Recognition of a YbjN domain protein by a designed minibinder

The target is a YbjN domain-containing protein from Myxococcota, and the sequence used here may represent a single domain of it.

Target sequence: MPTWAEVQEYARSKYKLAEDKENSFKLVFEYQNKRLQAVIVSRFEAMNREWCDFASAACRLNQMNPEVALRKNFDFAVGGLALDREIYVVRYSVQMATMDMEEFELPLHVVASTADKIEQEFAAADDF

The binder is a 64-residue miniprotein with three helices and a C-terminal tail.

Starting design: MKSVAEQYREAVDKAASSGDQDDNILILVLAMTTPKKEDRREQARIFFENAERLSKHFAFPIPN

Predicted complex (target, then binder):
């Protein structure tokens, strides 16, 4: 069971952080074709628990119909879509109490891959 | 009867060869949701062992 400080220090030691704040940090994923995908990892408190949130932007509100977004949410096994202002974000949260540092990196990949899949689907559709 | 690890290696092999994003997401979801912790740790190990093969279809965080 890690603390937020341990999670943040692990990330600092292993990755270049595009942002590094008291309760959040930002990682950048790079594909071979030079596409980039950012993931923001945040600490928050809710329901009298401490949580670690993983979030990656997928597309803008005007690129995907909200009804389509809700239907995609029904199909998610892990995580889901939410709106942060005008941006659809793929996000996944875990309680710090149940998190295992050996598994920490898998949520990063899930939100990044899912956001990238949605971006490719709707950004390409917008171009036509 | 195939072990959890053998089944996972097959799924990783499929993702690495197909490049299908659904196959990619499946191997991540399996490693996050498999009931036994020891199995999840082994699946994560297998995933990262194959990072080079998977890198054509997965991005990885930029290392420090």
């Amino acid at each position: 069971m890690p603390t937020w400080a341990e999670v943040q220090e692990y990330a600092r030691s292993k990755y270049k952080l595009a942002e590094d704040k008291e309760n959040s940090f930002k990682l950048v994923f790079e594909y071979q074709n030079k596409r980039l995908q950012a993931v923001i990892v945040s600490r928050f408190e809710a329901m009298n628990r401490e949580w670690c949130d993983f979030a990656s932007a997928a597309c803008r509100l005007n690129q995907m119909n909200p009804e389509v977004a809700l239907r995609k949410n029904f199909d998610f096994a892990v995580g889901g879509l939410a709106l942060d202002r005008e941006i659809y974000v793929v996000r996944y949260s875990v309680q710090m109490a149940t998190m295992d540092m050996e598994e920490f990196e898998l949520p990063l990949h899930v939100v990044a891959s899912t956001a990238d899949k949605i971006e490719q689907e709707f950004a390409a559709a917008d171009d036509f | 009867m195939k072990s959890v690890a053998e089944q996972y290696r097959e799924a990783v092999d499929k993702a690495a060869s197909s490049g299908d994003q659904d196959d990619n997401i499946l191997i991540l979801v399996l490693a996050m949701t498999t009931p036994k912790k020891e199995d999840r740790r082994e699946q994560a190990r297998i995933f990262f062992e194959n990072a080079e093969r998977l890198s054509k279809h997965f991005a990885f965080p930029i290392p420090n």

The site centres on a target helix that presents nonpolar L106, P107 and V110, along with polar H109, S113, T114 and K117. Acidic D100, E102 and E103 lie just before this helix, and the strand from L27 to Y31 runs nearby. All structures and changes in binding described here are predictions of a computational model rather than observations.

Each trial mutates the incumbent, the best design so far. At first this is the starting design, which cannot be placed reliably on the target.

Trial 1 makes Q21I/L28E in the binder's second helix and ranks lower than the incumbent. One mutation removes a polar amide, and the other puts a charge in place of a hydrophobic side chain. Neither design has a dependable pose, so contacts cannot explain the loss.

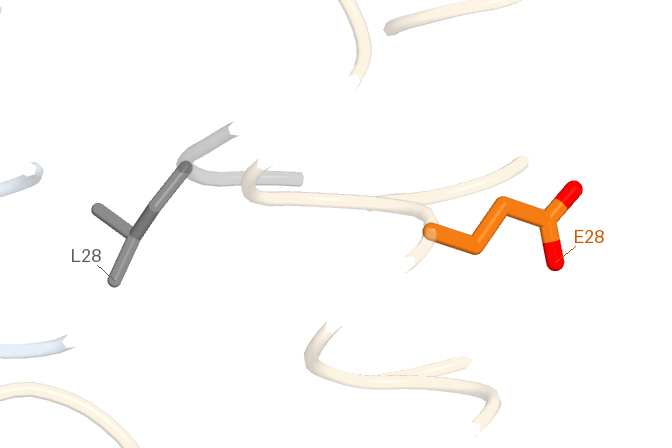
L28E, with the old binder laid onto the new pose, the old side chain gray and the new one orange; target residues, blue in the close-ups, are here too distant to be drawn. Dashes in these pictures mark polar contacts in a single prediction; the text counts only contacts that most of the models share.

Trial 2, R41K in the binder's third helix, ranks about level with the incumbent. Lysine preserves the positive charge, and the binder's placement remains uncertain.

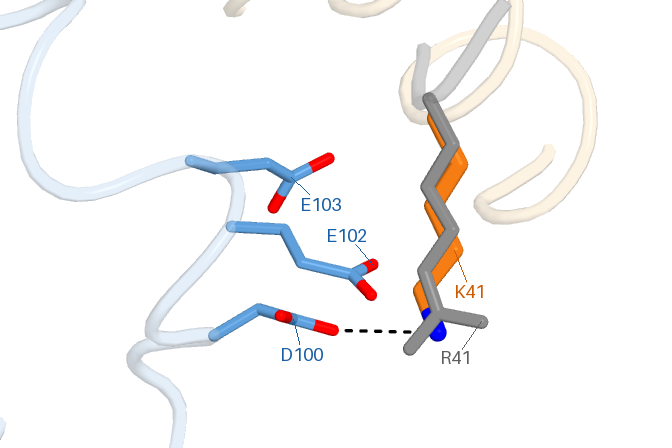
R41K with target residues D100, E102 and E103.

Trial 3 combines I25M/P63S, in the second helix and the tail, and leaves the prediction essentially unchanged. Methionine is more flexible than isoleucine and serine frees the backbone from proline's ring, but no clear binding mode emerges.

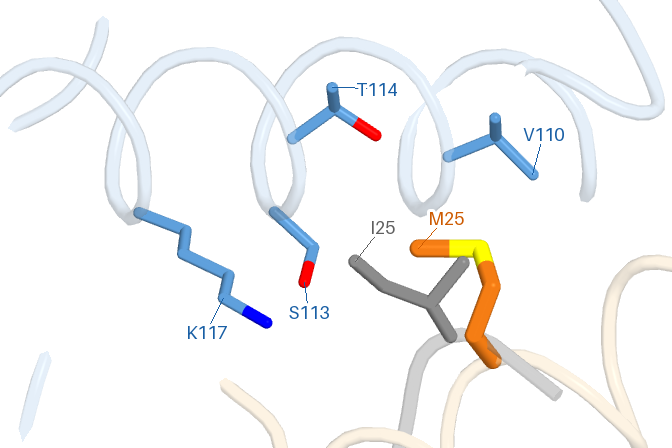
I25M with target residues V110, S113, T114 and K117.

In trial 4, the tail mutation I62V comes out about even. Valine is also branched and nonpolar, only a carbon smaller, and the pose stays unresolved.

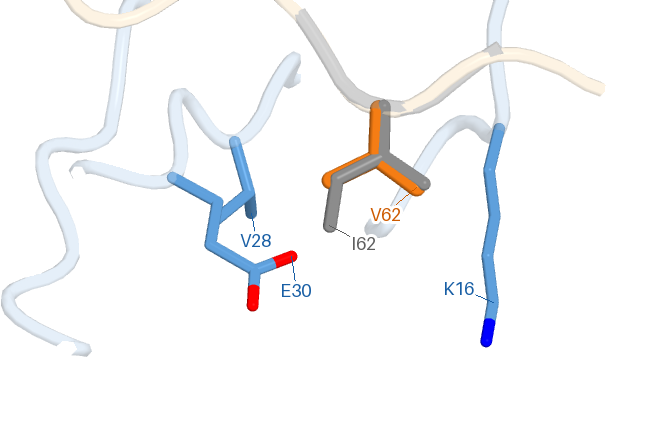
I62V with target residues K16, V28 and E30.

Trial 5 introduces S17E/Q21D and is a comparable predicted binder. This variant can be placed on the target. Its E17, in the first helix, finds no lasting partner, while D21 lies against target K117 and forms a salt bridge with it. The charges are complementary, but the design gains no clear advantage and is not retained.

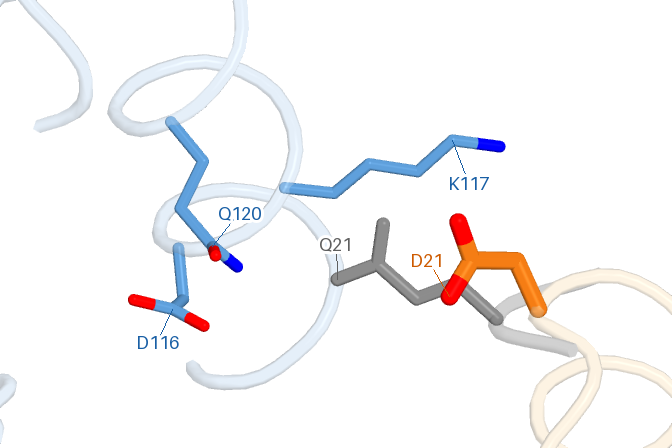
Q21D with target residues D116, K117 and Q120.

Trial 6, I62E, ranks much as the incumbent does. A hydrophobic tail residue becomes acidic, but there is no trustworthy pose in which to judge the new charge.

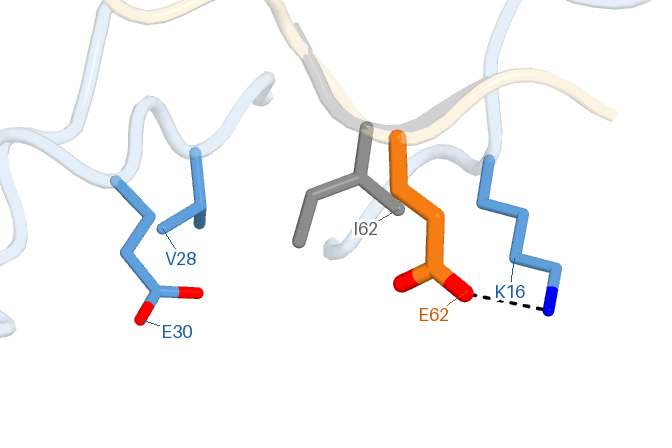
I62E with target residues K16, V28 and E30.

Trial 7 makes I62M and also comes out level. A longer, unbranched side chain settles the pose no better than valine or glutamate. These ties say little about what the position would prefer in an established interface.

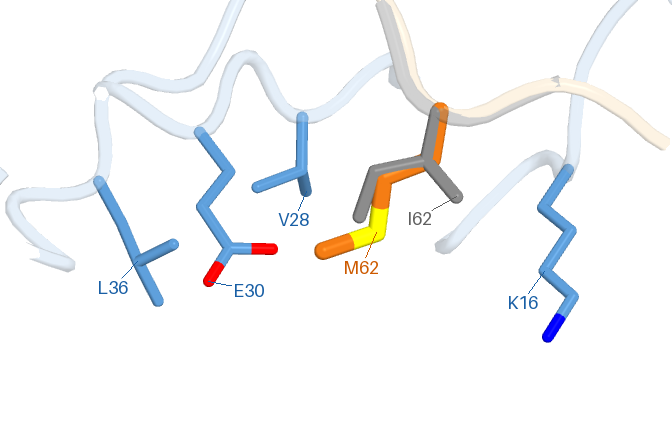
I62M with target residues K16, V28, E30 and L36.

In trial 8, S55N in the third helix is expected to bind about as well as the incumbent. One small polar side chain replaces another, and the docking remains in doubt.

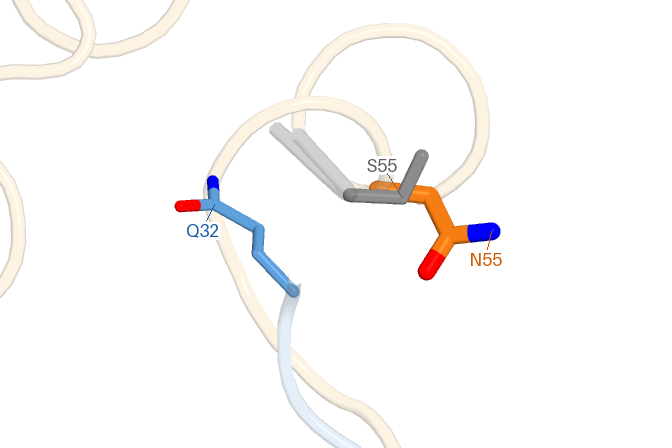
S55N with target residue Q32.

Trial 9, R41M/F60Y, makes no appreciable difference to the ranking. The third helix loses a positive charge and an aromatic ring in the tail gains a hydroxyl, with no reliable contacts to interpret.

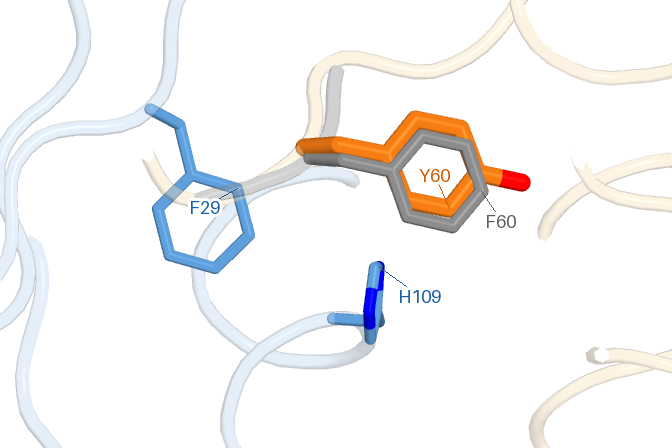
F60Y with target residues F29 and H109.

Trial 10 pairs M32L/R41S and comes out about even in the prediction. Here a pose is defined: binder L32, in the second helix, rests on the nonpolar patch of target L106, P107 and V110, and binder S41 hydrogen bonds to target E102. Plausible contacts again fail to lift the ranking, and the starting design remains the incumbent.

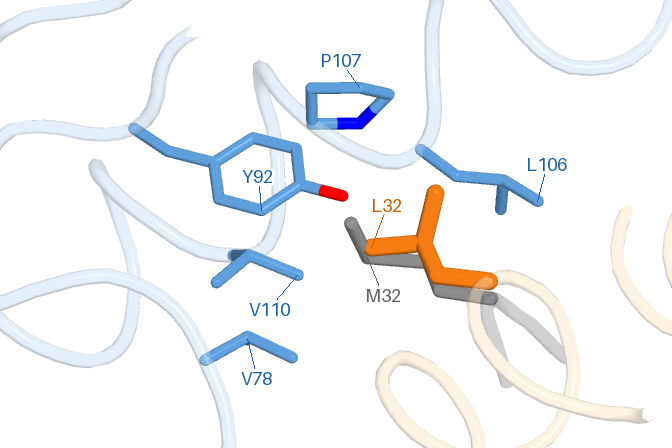
M32L with target residues V78, Y92, L106, P107 and V110.

Trial 11, L28F/P61M, ranks about the same as the incumbent. Both positions stay nonpolar, with more bulk in the second helix and more freedom in the tail, but the binder has no settled position.

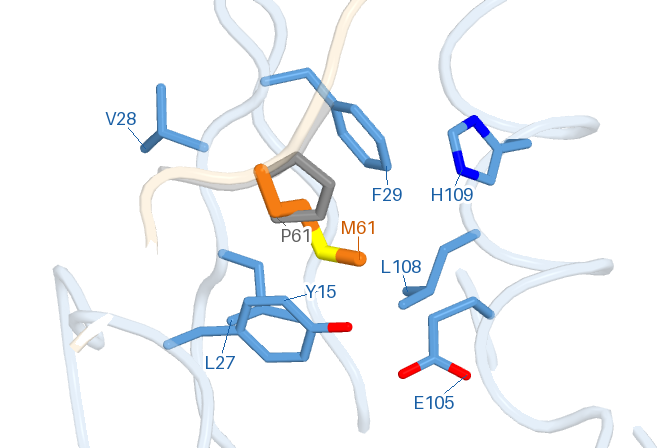
P61M with target residues including Y15, F29, E105, L108 and H109.

Trial 12 makes I25N and comes out ahead in the prediction. The binder now has a defined pose, yet N25 only grazes target K117, a contact too slight to explain the gain. The effect may be indirect, with a polar residue on the second helix altering which docking arrangement is preferred. The I25N design becomes the incumbent.

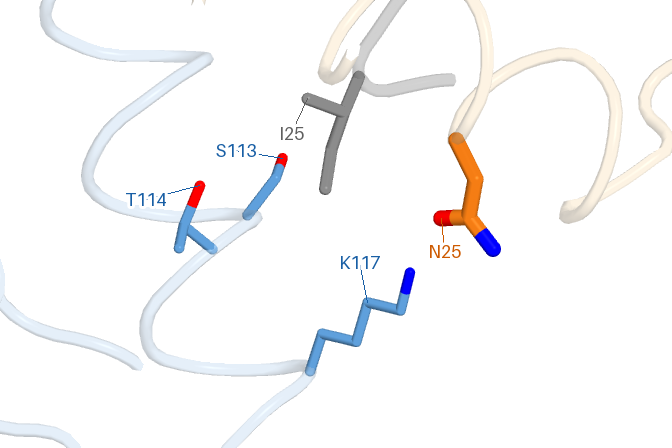
I25N with target residues S113, T114 and K117.

Trial 13 adds N24Y/A44R and is expected to be a much stronger binder. In the second helix, N24 has no persistent contact, whereas the longer Y24 hydrogen bonds to target H109 and lies against S113. In the third helix, A44 already touches target E103 and L106. R44 keeps those contacts, forms salt bridges with target E102 and E103, and hydrogen bonds to the backbone of E102. Arginine seems well suited to this boundary, since its aliphatic stem can lie beside leucine while its charged tip reaches the acidic loop.

Elsewhere, binder Q21 gains a hydrogen bond to target S113 and contact with K117, and binder R41 moves its salt bridge from target D100 to E102. Neither mutation is tested alone, so the large gain belongs to the pair. Both are carried forward.

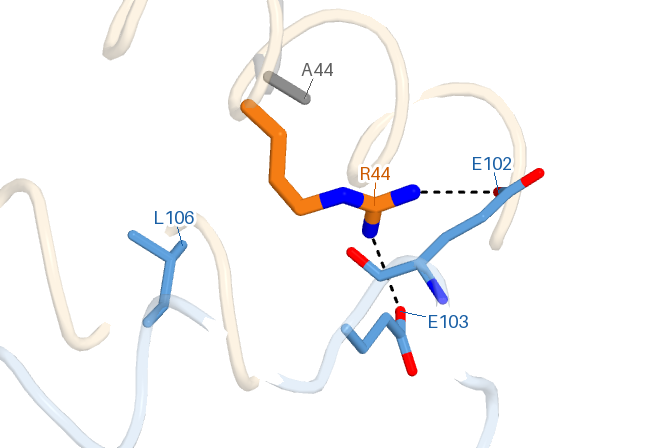
A44R with target residues E102, E103 and L106, the old binder laid onto the new pose.

Trial 14, N25I/L26N, is a better predicted binder than the incumbent. N25, which by now only brushes target T114, reverts to an isoleucine that sits against both S113 and T114. Binder position 26 makes no sustained target contact as either leucine or asparagine, and binder Q21 gains a hydrogen bond to target Y31.

Since removing isoleucine is favourable in trial 12, it cannot simply be the superior residue at position 25. It may fit better once Y24 and R44 are present, or the benefit may come from N26, which keeps a polar residue on this stretch of helix. The trial cannot separate these possibilities, and both mutations enter the incumbent.

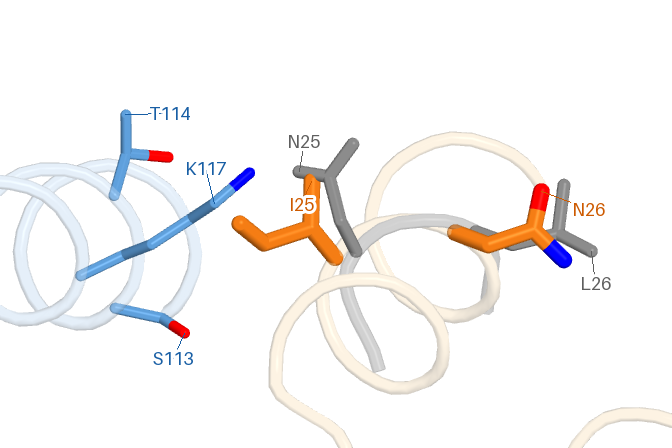
N25I/L26N with target residues S113, T114 and K117.

Trial 15 makes P61M alone and ranks far lower. Binder P61 nestles against target Y15 and F29. Methionine retains these neighbours and also reaches E105, L108 and H109, so lost contacts do not account for the result. A likely explanation is that proline shapes the tail, holding the flanking F60 and I62 in position for their backbone hydrogen bonds to the target. The same mutation is part of a neutral pair in trial 11, where there is no defined interface to disturb. Proline stays.

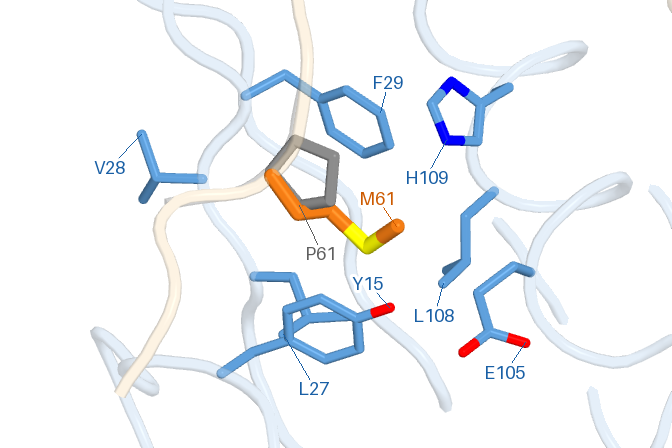
P61M with target residues Y15, L27, V28, F29, E105, L108 and H109.

In trial 16, the tail mutations A59W/F60V come out far behind in the prediction. Binder A59 fits against target F29, E30 and Y31. Tryptophan keeps F29 and Y31, gives up E30, and extends to Q37, A112 and S113. Binder F60 touches target H109 and shares a backbone hydrogen bond with E30, whereas V60 maintains neither interaction.

The disturbance spreads. Binder I62 loses its contact and backbone hydrogen bond with target K16, and binder I25 parts from T114, although binder Q21 gains a hydrogen bond to Q120. The bulky tryptophan may displace the tail, the missing phenyl ring may loosen it, or both. The incumbent stands.

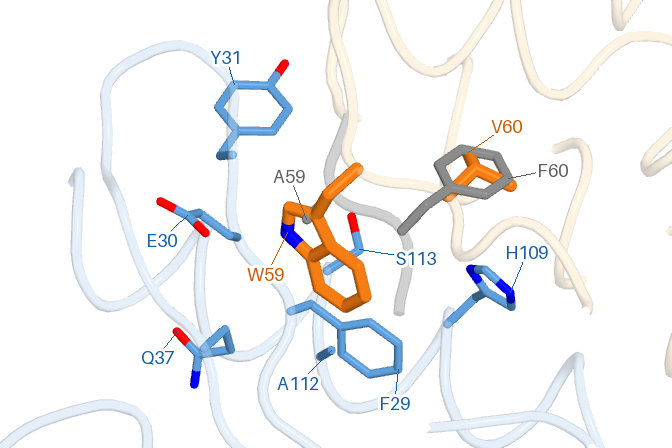
A59W/F60V with target residues F29, E30, Y31, Q37, H109, A112 and S113.

Trial 17, K56Q in the third helix, ranks about level. A glancing contact between lysine and target Q32 becomes a hydrogen bond from glutamine. Such a bond, probably at the rim of the interface, may do little more than replace bonds to water. The mutation is not kept.

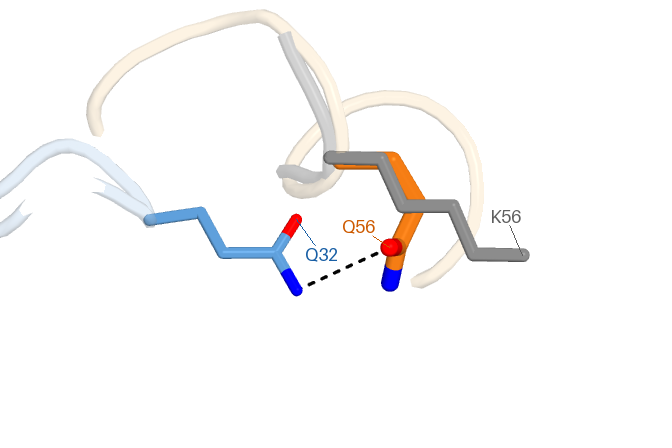
K56Q with target residue Q32.

Trial 18 makes L28Q/F48V and is a much poorer predicted binder. Binder Q28 still meets target H109 and V110, but puts a polar amide where leucine offers a nonpolar surface. In the third helix, F48 lies against target E105 and L106, while the shorter V48 has no stable contact. Binder Y24 also loses its contact with S113, and R44 loses its contact and salt bridge with E103.

New contacts from binder Q21, D22 and A31, to target S113, K117 and L106 respectively, do not compensate. Poorer hydrophobic coverage of the target helix is a reasonable inference, though the share due to each mutation is unknown. Neither is retained.

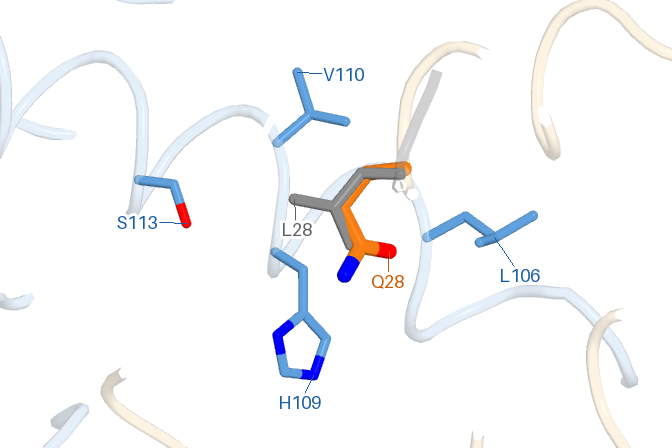
L28Q with target residues L106, H109, V110 and S113.

The best design overall is the incumbent from trial 14, which ranks far above the start and has a confidently predicted interface. Its net mutations are N24Y/L26N/A44R, because position 25 has returned to isoleucine.

Final design: MKSVAEQYREAVDKAASSGDQDDYINILVLAMTTPKKEDRREQRRIFFENAERLSKHFAFPIPN

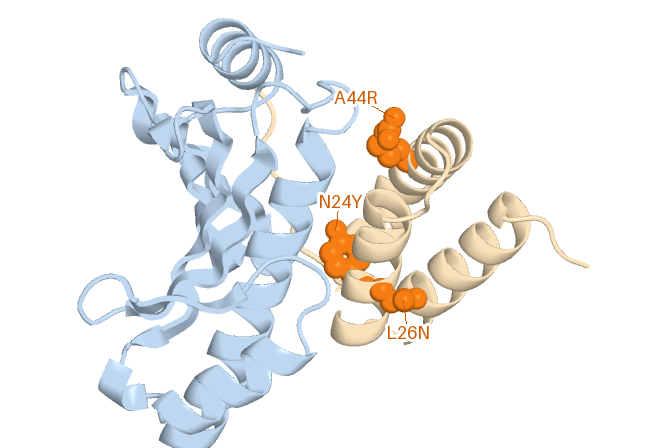
The whole final complex, with the target pale blue, the binder pale orange and the side chains that differ from the start as orange spheres.

The predictions favour a binder that covers the target helix with nonpolar side chains. Binder L28, M32, F47 and F48 together cover target L106, P107, H109 and V110, while binder V29 and M32 reach V78. Toward the helix's polar end, a tyrosine at binder position 24 hydrogen bonds to H109, I25 lies on S113 and T114, Q21 supplies further hydrogen bonds, and acidic D22 pairs with K117. Opposite the acidic loop, the favoured design carries long, positive side chains: K37 pairs with target D100, R40 with E103, R41 with E102, and R44 with both glutamates. Many of these roles rest on the modelled structure, without an isolating mutation.

In the tail, the predictions favour a small A59, an aromatic F60 and, most directly, a proline at position 61. This arrangement lets the backbones of binder F60, I62 and N64 hydrogen bond to target E30, V28, K16 and K14. The changes to avoid are exchanging that proline for a flexible residue, enlarging position 59 while shrinking 60, and making position 28 polar while shrinking 48. An extra contact does not by itself improve predicted binding, which appears to depend on engaging the target's helix, acidic loop and strand together.